Side-chain edits in a minibinder against C-factor

A loop arginine stands out at this site on C-factor, from Chlorophyta. Aromatic side chains of the starting 71-residue minibinder gather against it, while a glutamate pairs with its charge. All structures and binding effects described here are computed, not measured.

Target sequence: MSAITQKTVVVVGGSRGIGAEFVRQFAQKGNRVIAACRQPSQANEVQGLENVTLTQLDVSSPQSVEQWAGEVQKLASHFDYVINNAGIYGRRVGLSDVTYDDMLATFVTNCVGPLLVVQQLHKRGLLGGTSPSVVANVTSKVGSVEDNRSGGGYAYRSSKAALNIVNKSLSIDLAPDNVVCTLLHPGYVRTDMTGGAGLIDKQTSVAGLIGVLEDGAAGTRELQGTWHDYKREVVPW

Starting binder: MWKEKLERMTDSELFFEYMWLYASLYGGGEDLYDTYKLSDEELNRDLASFYGDESADSDEVLEYLRDKRAQ

Folding the sequences together gives this model.
């Protein structure tokens, strides 16, 4: 297993929760981390961390993505890892109550935003080339067509399924540029305010997902165009 | 009726239901899972719509999901 250290890492959606845990663990491993979130001044979980730079990004705004990419280009000439973690759940309603606006907002944030982040970084020469880059798109198993047993969840499920197929296309199209694109499923991370009862906490989930990426760096796991969960298991489409 | 629907879910679907419901009740909390904070009334209407069950109550569903996962 090859530790990820002394790398430049971008975490999109890095102000709290799973995103903040990615930021914290990458920084603790000796990496330079650029954390992006909508309101950096309110990113209390990651403020003050050594080697972390907070930046402003709203992935649902194409203008924000373009401006942000131009700003982070001034901070580094290459990104070794990009974690696309930002997302929203959308509304969970029955078919009769699905709305156009909720569907669109969820799709834009969860699928279009991550794609535009990769697009803007790649077109600025910040990904791949002589040094490899890994793009990890955080998705969900409920976006798996094969795993859908209960129906519903039109906004969230469709947005993550779309992200999954977008990642596959990116993995094919960017491979010649020395860019690996992979999907990560964090498991179902408990946000228990009492600090840790249950099966999966965010520290364990993120450690497992970084482990998947480390296996890729060590050459012991194929990441390109694949989908892995925090337990290193392959997720069905 | 809502319990029956939950009994048919995969583990992944149950865990998503828990995370979504928790985030909706308490205002998101995670960047990946930022969501609209809904009033109890709005959330219960969404749950009744999703489950097809007017008796679906957010606190009861959350407690059930928590208890089921503890087994």
């Amino acid at each position: 297993m090859s530790a990820i250290t002394q790398k430049t890492v971008v975490v999109v959606g890095g102000s709290r929760g799973i995103g903040a845990e990615f930021v914290r663990q990458f920084a603790q491993k000796g990496n330079r981390v650029i954390a992006a979130c909508r309101q950096p001044s309110q990113a209390n979980e990651v403020q003050g961390l050594e080697n972390v730079t907070l930046t402003q990004l709203d992935v649902s705004s194409p203008q924000s993505v373009e401006q942000w990419a131009g700003e982070v280009q001034k901070l580094a000439s290459h990104f070794d890892y990009v974690i696309n973690n930002a997302g929203i759940y959308g509304r969970r309603v029955g078919l009769s109550d699905v709305t156009y606006d909720d569907m669109l907002a969820t799709f834009v944030t969860n699928c279009v935003g991550p794609l535009l982040v990769v697009q803007q970084l790649h077109k600025r020469g910040l990904l791949g080339g002589t040094s490899p880059s890994v793009v990890a798109n955080v998705t969900s198993k409920v976006g798996s067509v094969e795993d859908n047993r209960s129906g519903g969840g039109y906004a969230y499920r469709s947005s993550k399924a779309a992200l999954n197929i977008v990642n596959k296309s990116l993995s094919i199209d960017l491979a010649p540029d020395n860019v690996v694109c992979t999907l990560l499923h964090p498991g179902y991370v408990r946000t228990d305010m009492t600090g840790g009862a249950g099966l999966i906490d965010k520290q364990t989930s993120v450690a497992g997902l970084i482990g998947v990426l480390e296996d890729g760096a060590a050459g012991t796991r194929e990441l390109q165009g694949t989908w892995h969960d925090y337990k290193r298991e392959v997720v069905p489409w | 009726m809502w319990k029956e629907k939950l009994e048919r879910m995969t583990d992944s679907e149950l865990f998503f239901e828990y995370m979504w419901l928790y985030a909706s009740l308490y205002g998101g909390g995670e960047d990946l899972y930022d969501t609209y904070k809904l009033s109890d009334e709005e959330l219960n209407r969404d749950l009744a719509s999703f489950y097809g069950d007017e008796s679906a109550d957010s606190d009861e569903v959350l407690e059930y999901l928590r208890d089921k996962r503890a087994q």

That arginine is target R92, met by binder F16, E17 and W20 from helix 2 and F50 from helix 3. The binder loop between these helices reaches target S15, G17 and R38. Each design is compared with the template, the best design so far, which is initially the starting binder.

The first design combines the loop edits D31F and Y36F and is computed to be neutral. Binder position 31 trades hydrogen bonds to target S15 for a glancing contact with target I18, while the ring at 36 moves from target R91 to G90. Neither edit is kept.

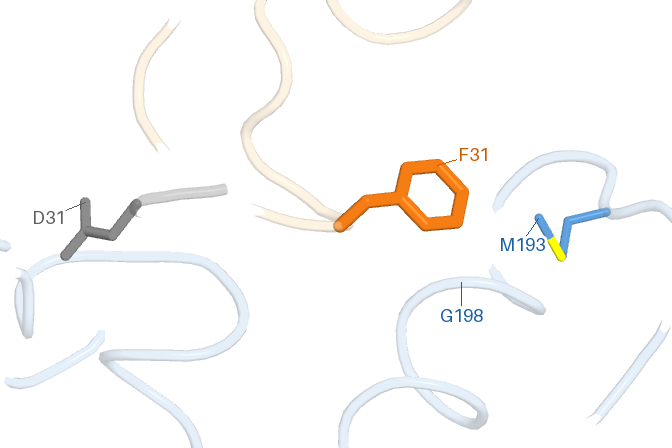
D31F near target M193 and G198, with the old side chain in gray, the new one in orange and target residues in blue. The close-ups each come from a single predicted structure, whose polar contacts are dashed; a bond that most other predictions lack is treated as absent in the text.

D34L, in the same loop, also makes no computed difference. The leucine gives up a salt bridge with target R38 and rests on target Y89, which binder T35 releases. The new nonpolar contact may offset these losses, and the template stays as it is.

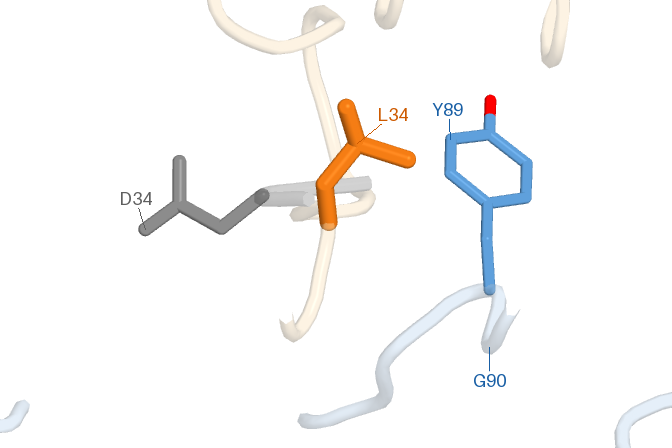
D34L with target Y89 and G90.

Pairing E30D with D34Y gives a neutral prediction, and neither is retained. The shorter acid at binder position 30 loses its hydrogen bond to the backbone of target G17. Binder Y34 replaces the salt bridge with packing against target R38 and I88, and forms backbone hydrogen bonds with target G87 and Y89.

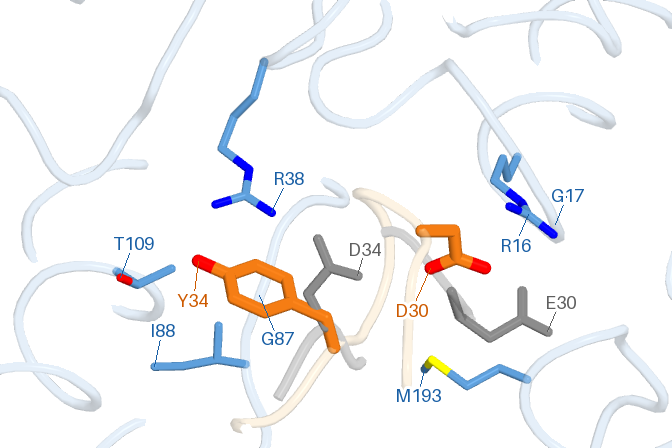
E30D and D34Y among target R16, G17, R38, G87 and I88.

S12I in helix 2 and F50E in helix 3 are together computed to be neutral. Binder I12 keeps target K141 and adds Y188, while binder E50 leaves target G152 and forms a salt bridge with target R92. Charge pairing may compensate for the missing ring, but the template is unchanged.

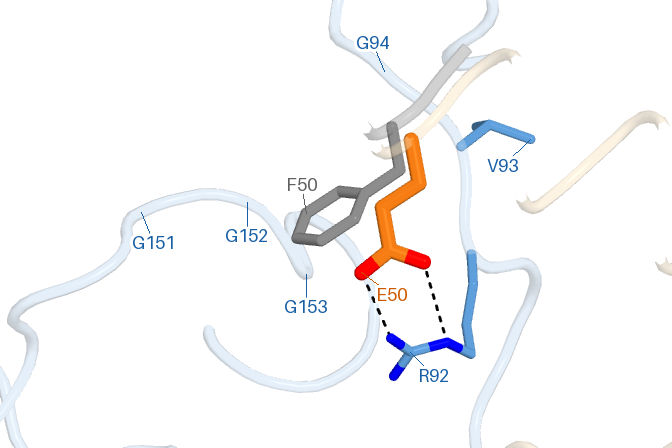
F50E beside target R92, V93 and G152.

M19E, in helix 2, is computed to be favorable and enters the template. The glutamate lies against target Y188 as the methionine does, and the backbone of binder Y33 gains a hydrogen bond to target R16. An acid may suit this arginine-rich site, but it forms no salt bridge, so its own contacts do not explain the gain.

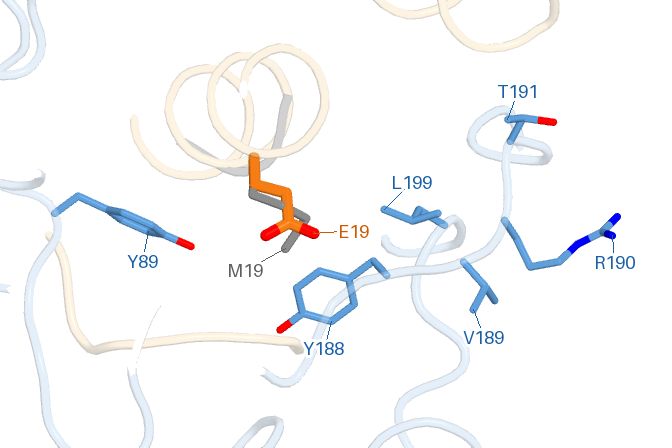
M19E with target Y188, V189, R190 and T191.

For the loop edit Y33T, the computed effect is neutral, and tyrosine stays. Its ring lies along target N85, A86, G87 and Y89, and it hydrogen-bonds to target K160, whereas threonine only grazes the site. The binder shifts position, which may help it absorb the loss.

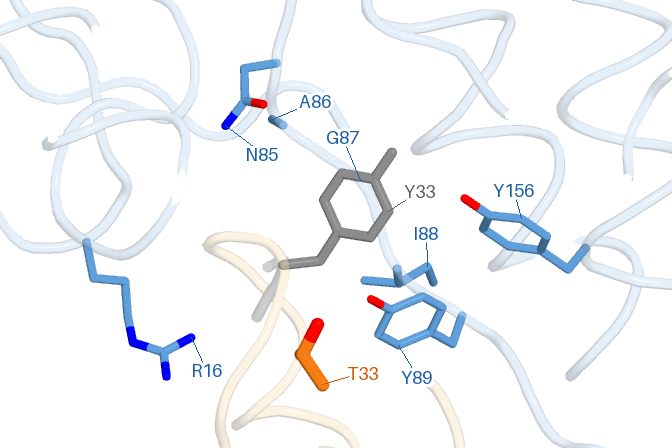
Y33T near target N85, A86, G87 and Y89.

The design with D31N and Y33D is computed to be favorable, and both edits carry forward. Binder D33 exchanges the tyrosine's contacts for packing against target G13 and A86 and hydrogen bonds with target S15 and G87. Binder position 31 makes only light contact before and after, while binder Y18 gains a hydrogen bond to target D192. Moving the negative charge along the loop may improve its fit, though neither edit can be credited alone.

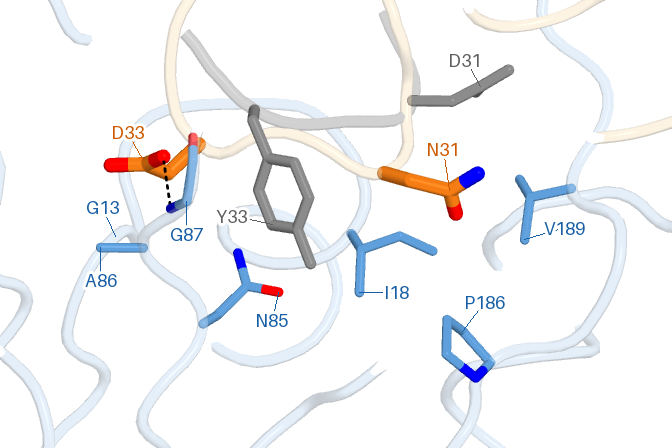
D31N and Y33D among target G13, I18, A86, G87, P186 and V189.

F16V, in helix 2, is unfavorable in the prediction and is dropped. Valine still meets target Y89, V142 and Y156 but no longer reaches R92, and binder T10 loses its hydrogen bond to target D147. The broad phenyl ring probably fills this space better than a short, branched side chain.

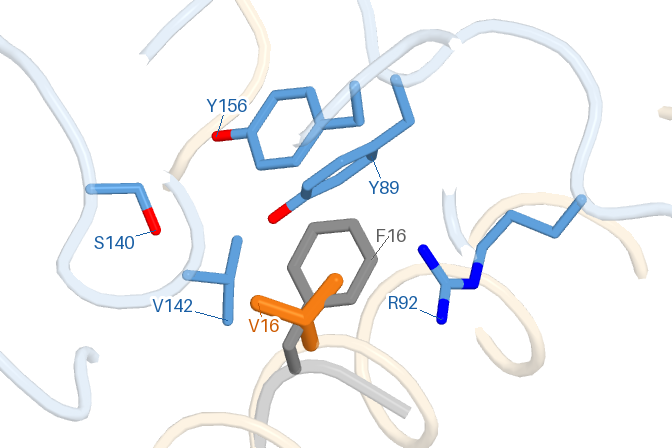
F16V with target Y89, R92, V142 and Y156.

A turn earlier on that helix, E13Q is computed to be strongly unfavorable. Binder E13 forms a salt bridge with target R157 and hydrogen-bonds to the target loop at R149 and S150. Glutamine merely rests against target S150, and binder K5, M9 and T10 lose contacts with the same loop. Because the side chains are similar in size, the charge is the likely requirement, and E13 stays.

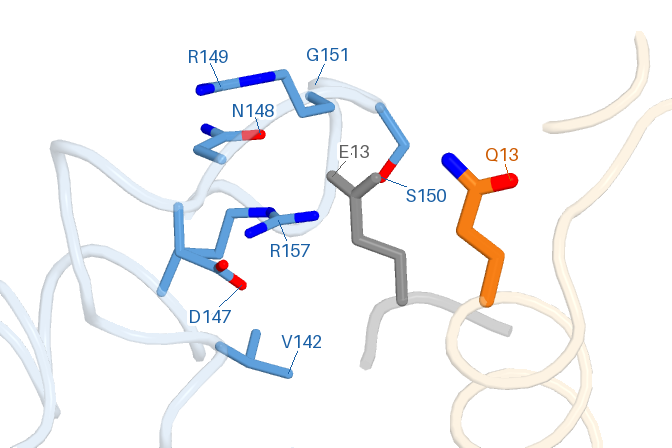
E13Q beside target D147, R149, S150 and R157.

Combining F15I in helix 2 with S49W in helix 3 gives a strongly unfavorable prediction, and both are discarded. In the template, binder F15 lies against target Y188 and L199, and binder S49 hydrogen-bonds to target G94 and D97. The edited binder cannot be placed reliably, so crowding by tryptophan is only a guess at the cause.

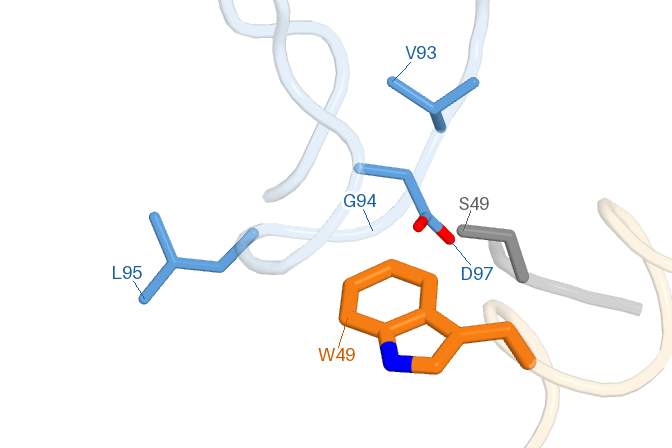
S49W with target V93, G94, L95 and D97.

F15E together with the helix 3 edit D46Q is computed to be favorable, making this design the template. Binder E15 preserves the packing against target Y188 and L199. Binder Q46 replaces a salt bridge to target R91 with packing, and hydrogen-bonds to the backbone of target R92. Its longer reach may help, though the edits are not separated here. The gain comes even though binder E13 and E30 now lie near the target acids D147 and E45, respectively.

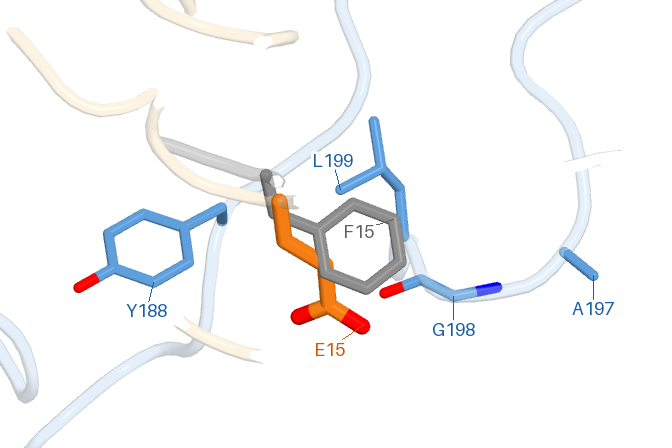
F15E near target Y188, A197, G198 and L199.

E15F with E19N, both in helix 2, is computed to be strongly unfavorable. The restored phenylalanine touches target Y188 but not L199, and asparagine only brushes target Y188, where the template's E19 rests. Reduced packing and the removal of both negative charges could each contribute. The glutamates stay.

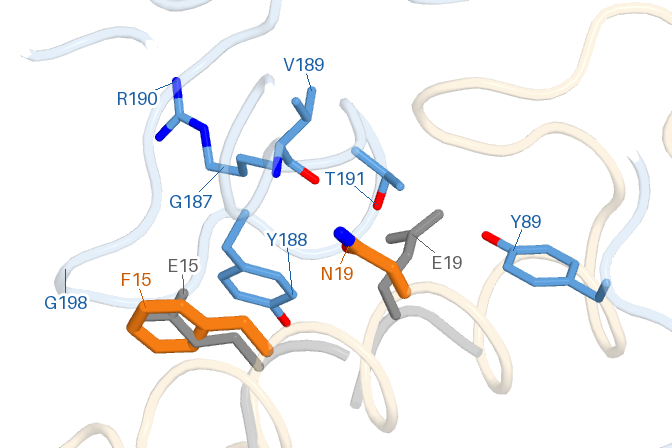
E15F and E19N among target G187, Y188, V189 and R190.

The prediction for E30L with Q46F is also strongly unfavorable, and neither is kept. Binder L30 retains contact with target V189 but loses a salt bridge to target K202 and a backbone hydrogen bond with target I18. Binder F46 lies against target R91 and V93 without the glutamine's hydrogen bond. Nonpolar contact appears to be a poor substitute at one or both positions.

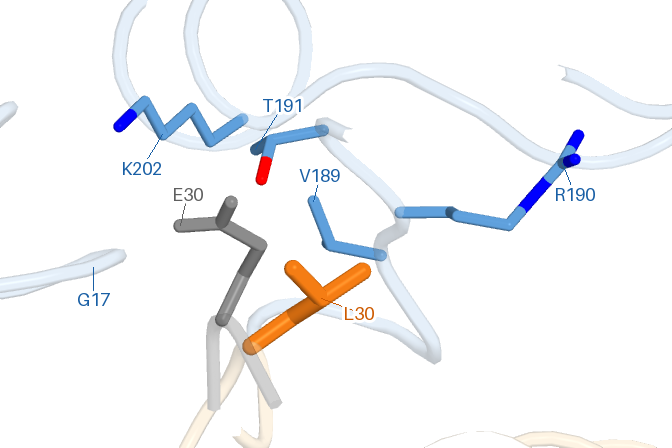
E30L with target G17, V189 and K202.

Restoring starting residues through E15F and N31D is computed to be unfavorable, so the template stands. Binder position 15 again loses target L199. Binder N31 hydrogen-bonds to the backbone of target G187 and V189 in this template, while aspartate only skims target G87, and binder D33 loses contacts with target G13 and G14. The amide's ability to donate hydrogen bonds may matter, although the edit at 15 could also be responsible.

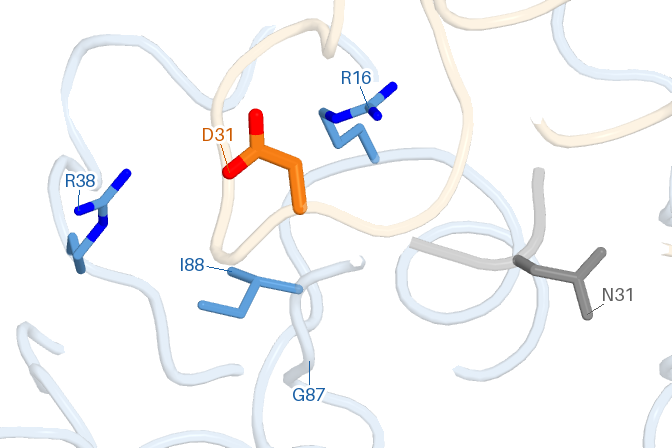
N31D near target R16, R38, G87 and I88.

D34Y on its own is neutral in the prediction and is not adopted. The salt bridge with target R38 gives way to packing against target I88 and a backbone hydrogen bond to target R16. Neighboring binder L32 and D33 lose some contacts, so gains and losses may cancel.

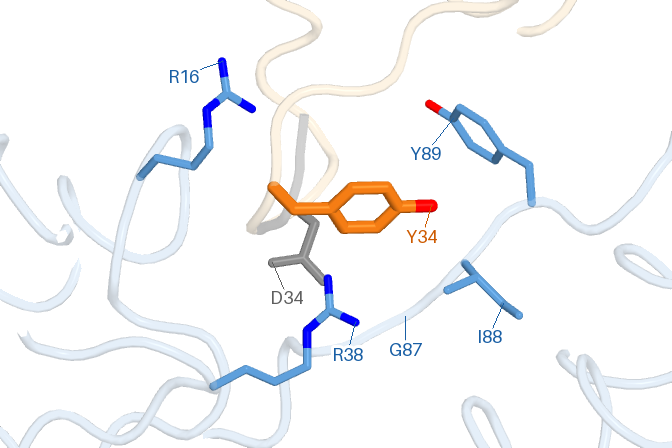
D34Y with target R16, R38 and I88.

The best design carries F15E, M19E, D31N, Y33D and D46Q. It is computed to be far more favorable than the start, and its interface is predicted with confidence.

Final binder: MWKEKLERMTDSELEFEYEWLYASLYGGGENLDDTYKLSDEELNRQLASFYGDESADSDEVLEYLRDKRAQ

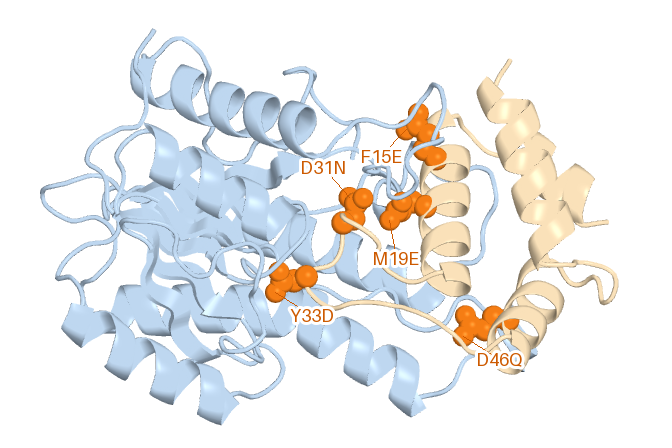
The final complex, with the target in pale blue, the binder in pale orange and side chains that differ from the start as orange spheres.

Against this target, the predictions favor an acidic helix 2 with an aromatic center. The clearest preferences are glutamate at binder position 13, facing target R157 and S150, phenylalanine at 16, reaching target R92, and glutamate at 19, against target Y188. Binder E17 and W20 also meet target R92 but are untested.

Paired edits give less certain support for binder E15 on target Y188 and L199, binder E30 beside target K202, and binder N31, D33, Q46 and S49 as hydrogen-bond partners for the target backbone. Binder position 34 accepts aspartate, leucine or tyrosine, so its salt bridge appears dispensable. The predictions argue against neutralizing binder position 13 or shrinking 16 and, more tentatively, against putting bulky nonpolar side chains at 15, 30, 46 and 49.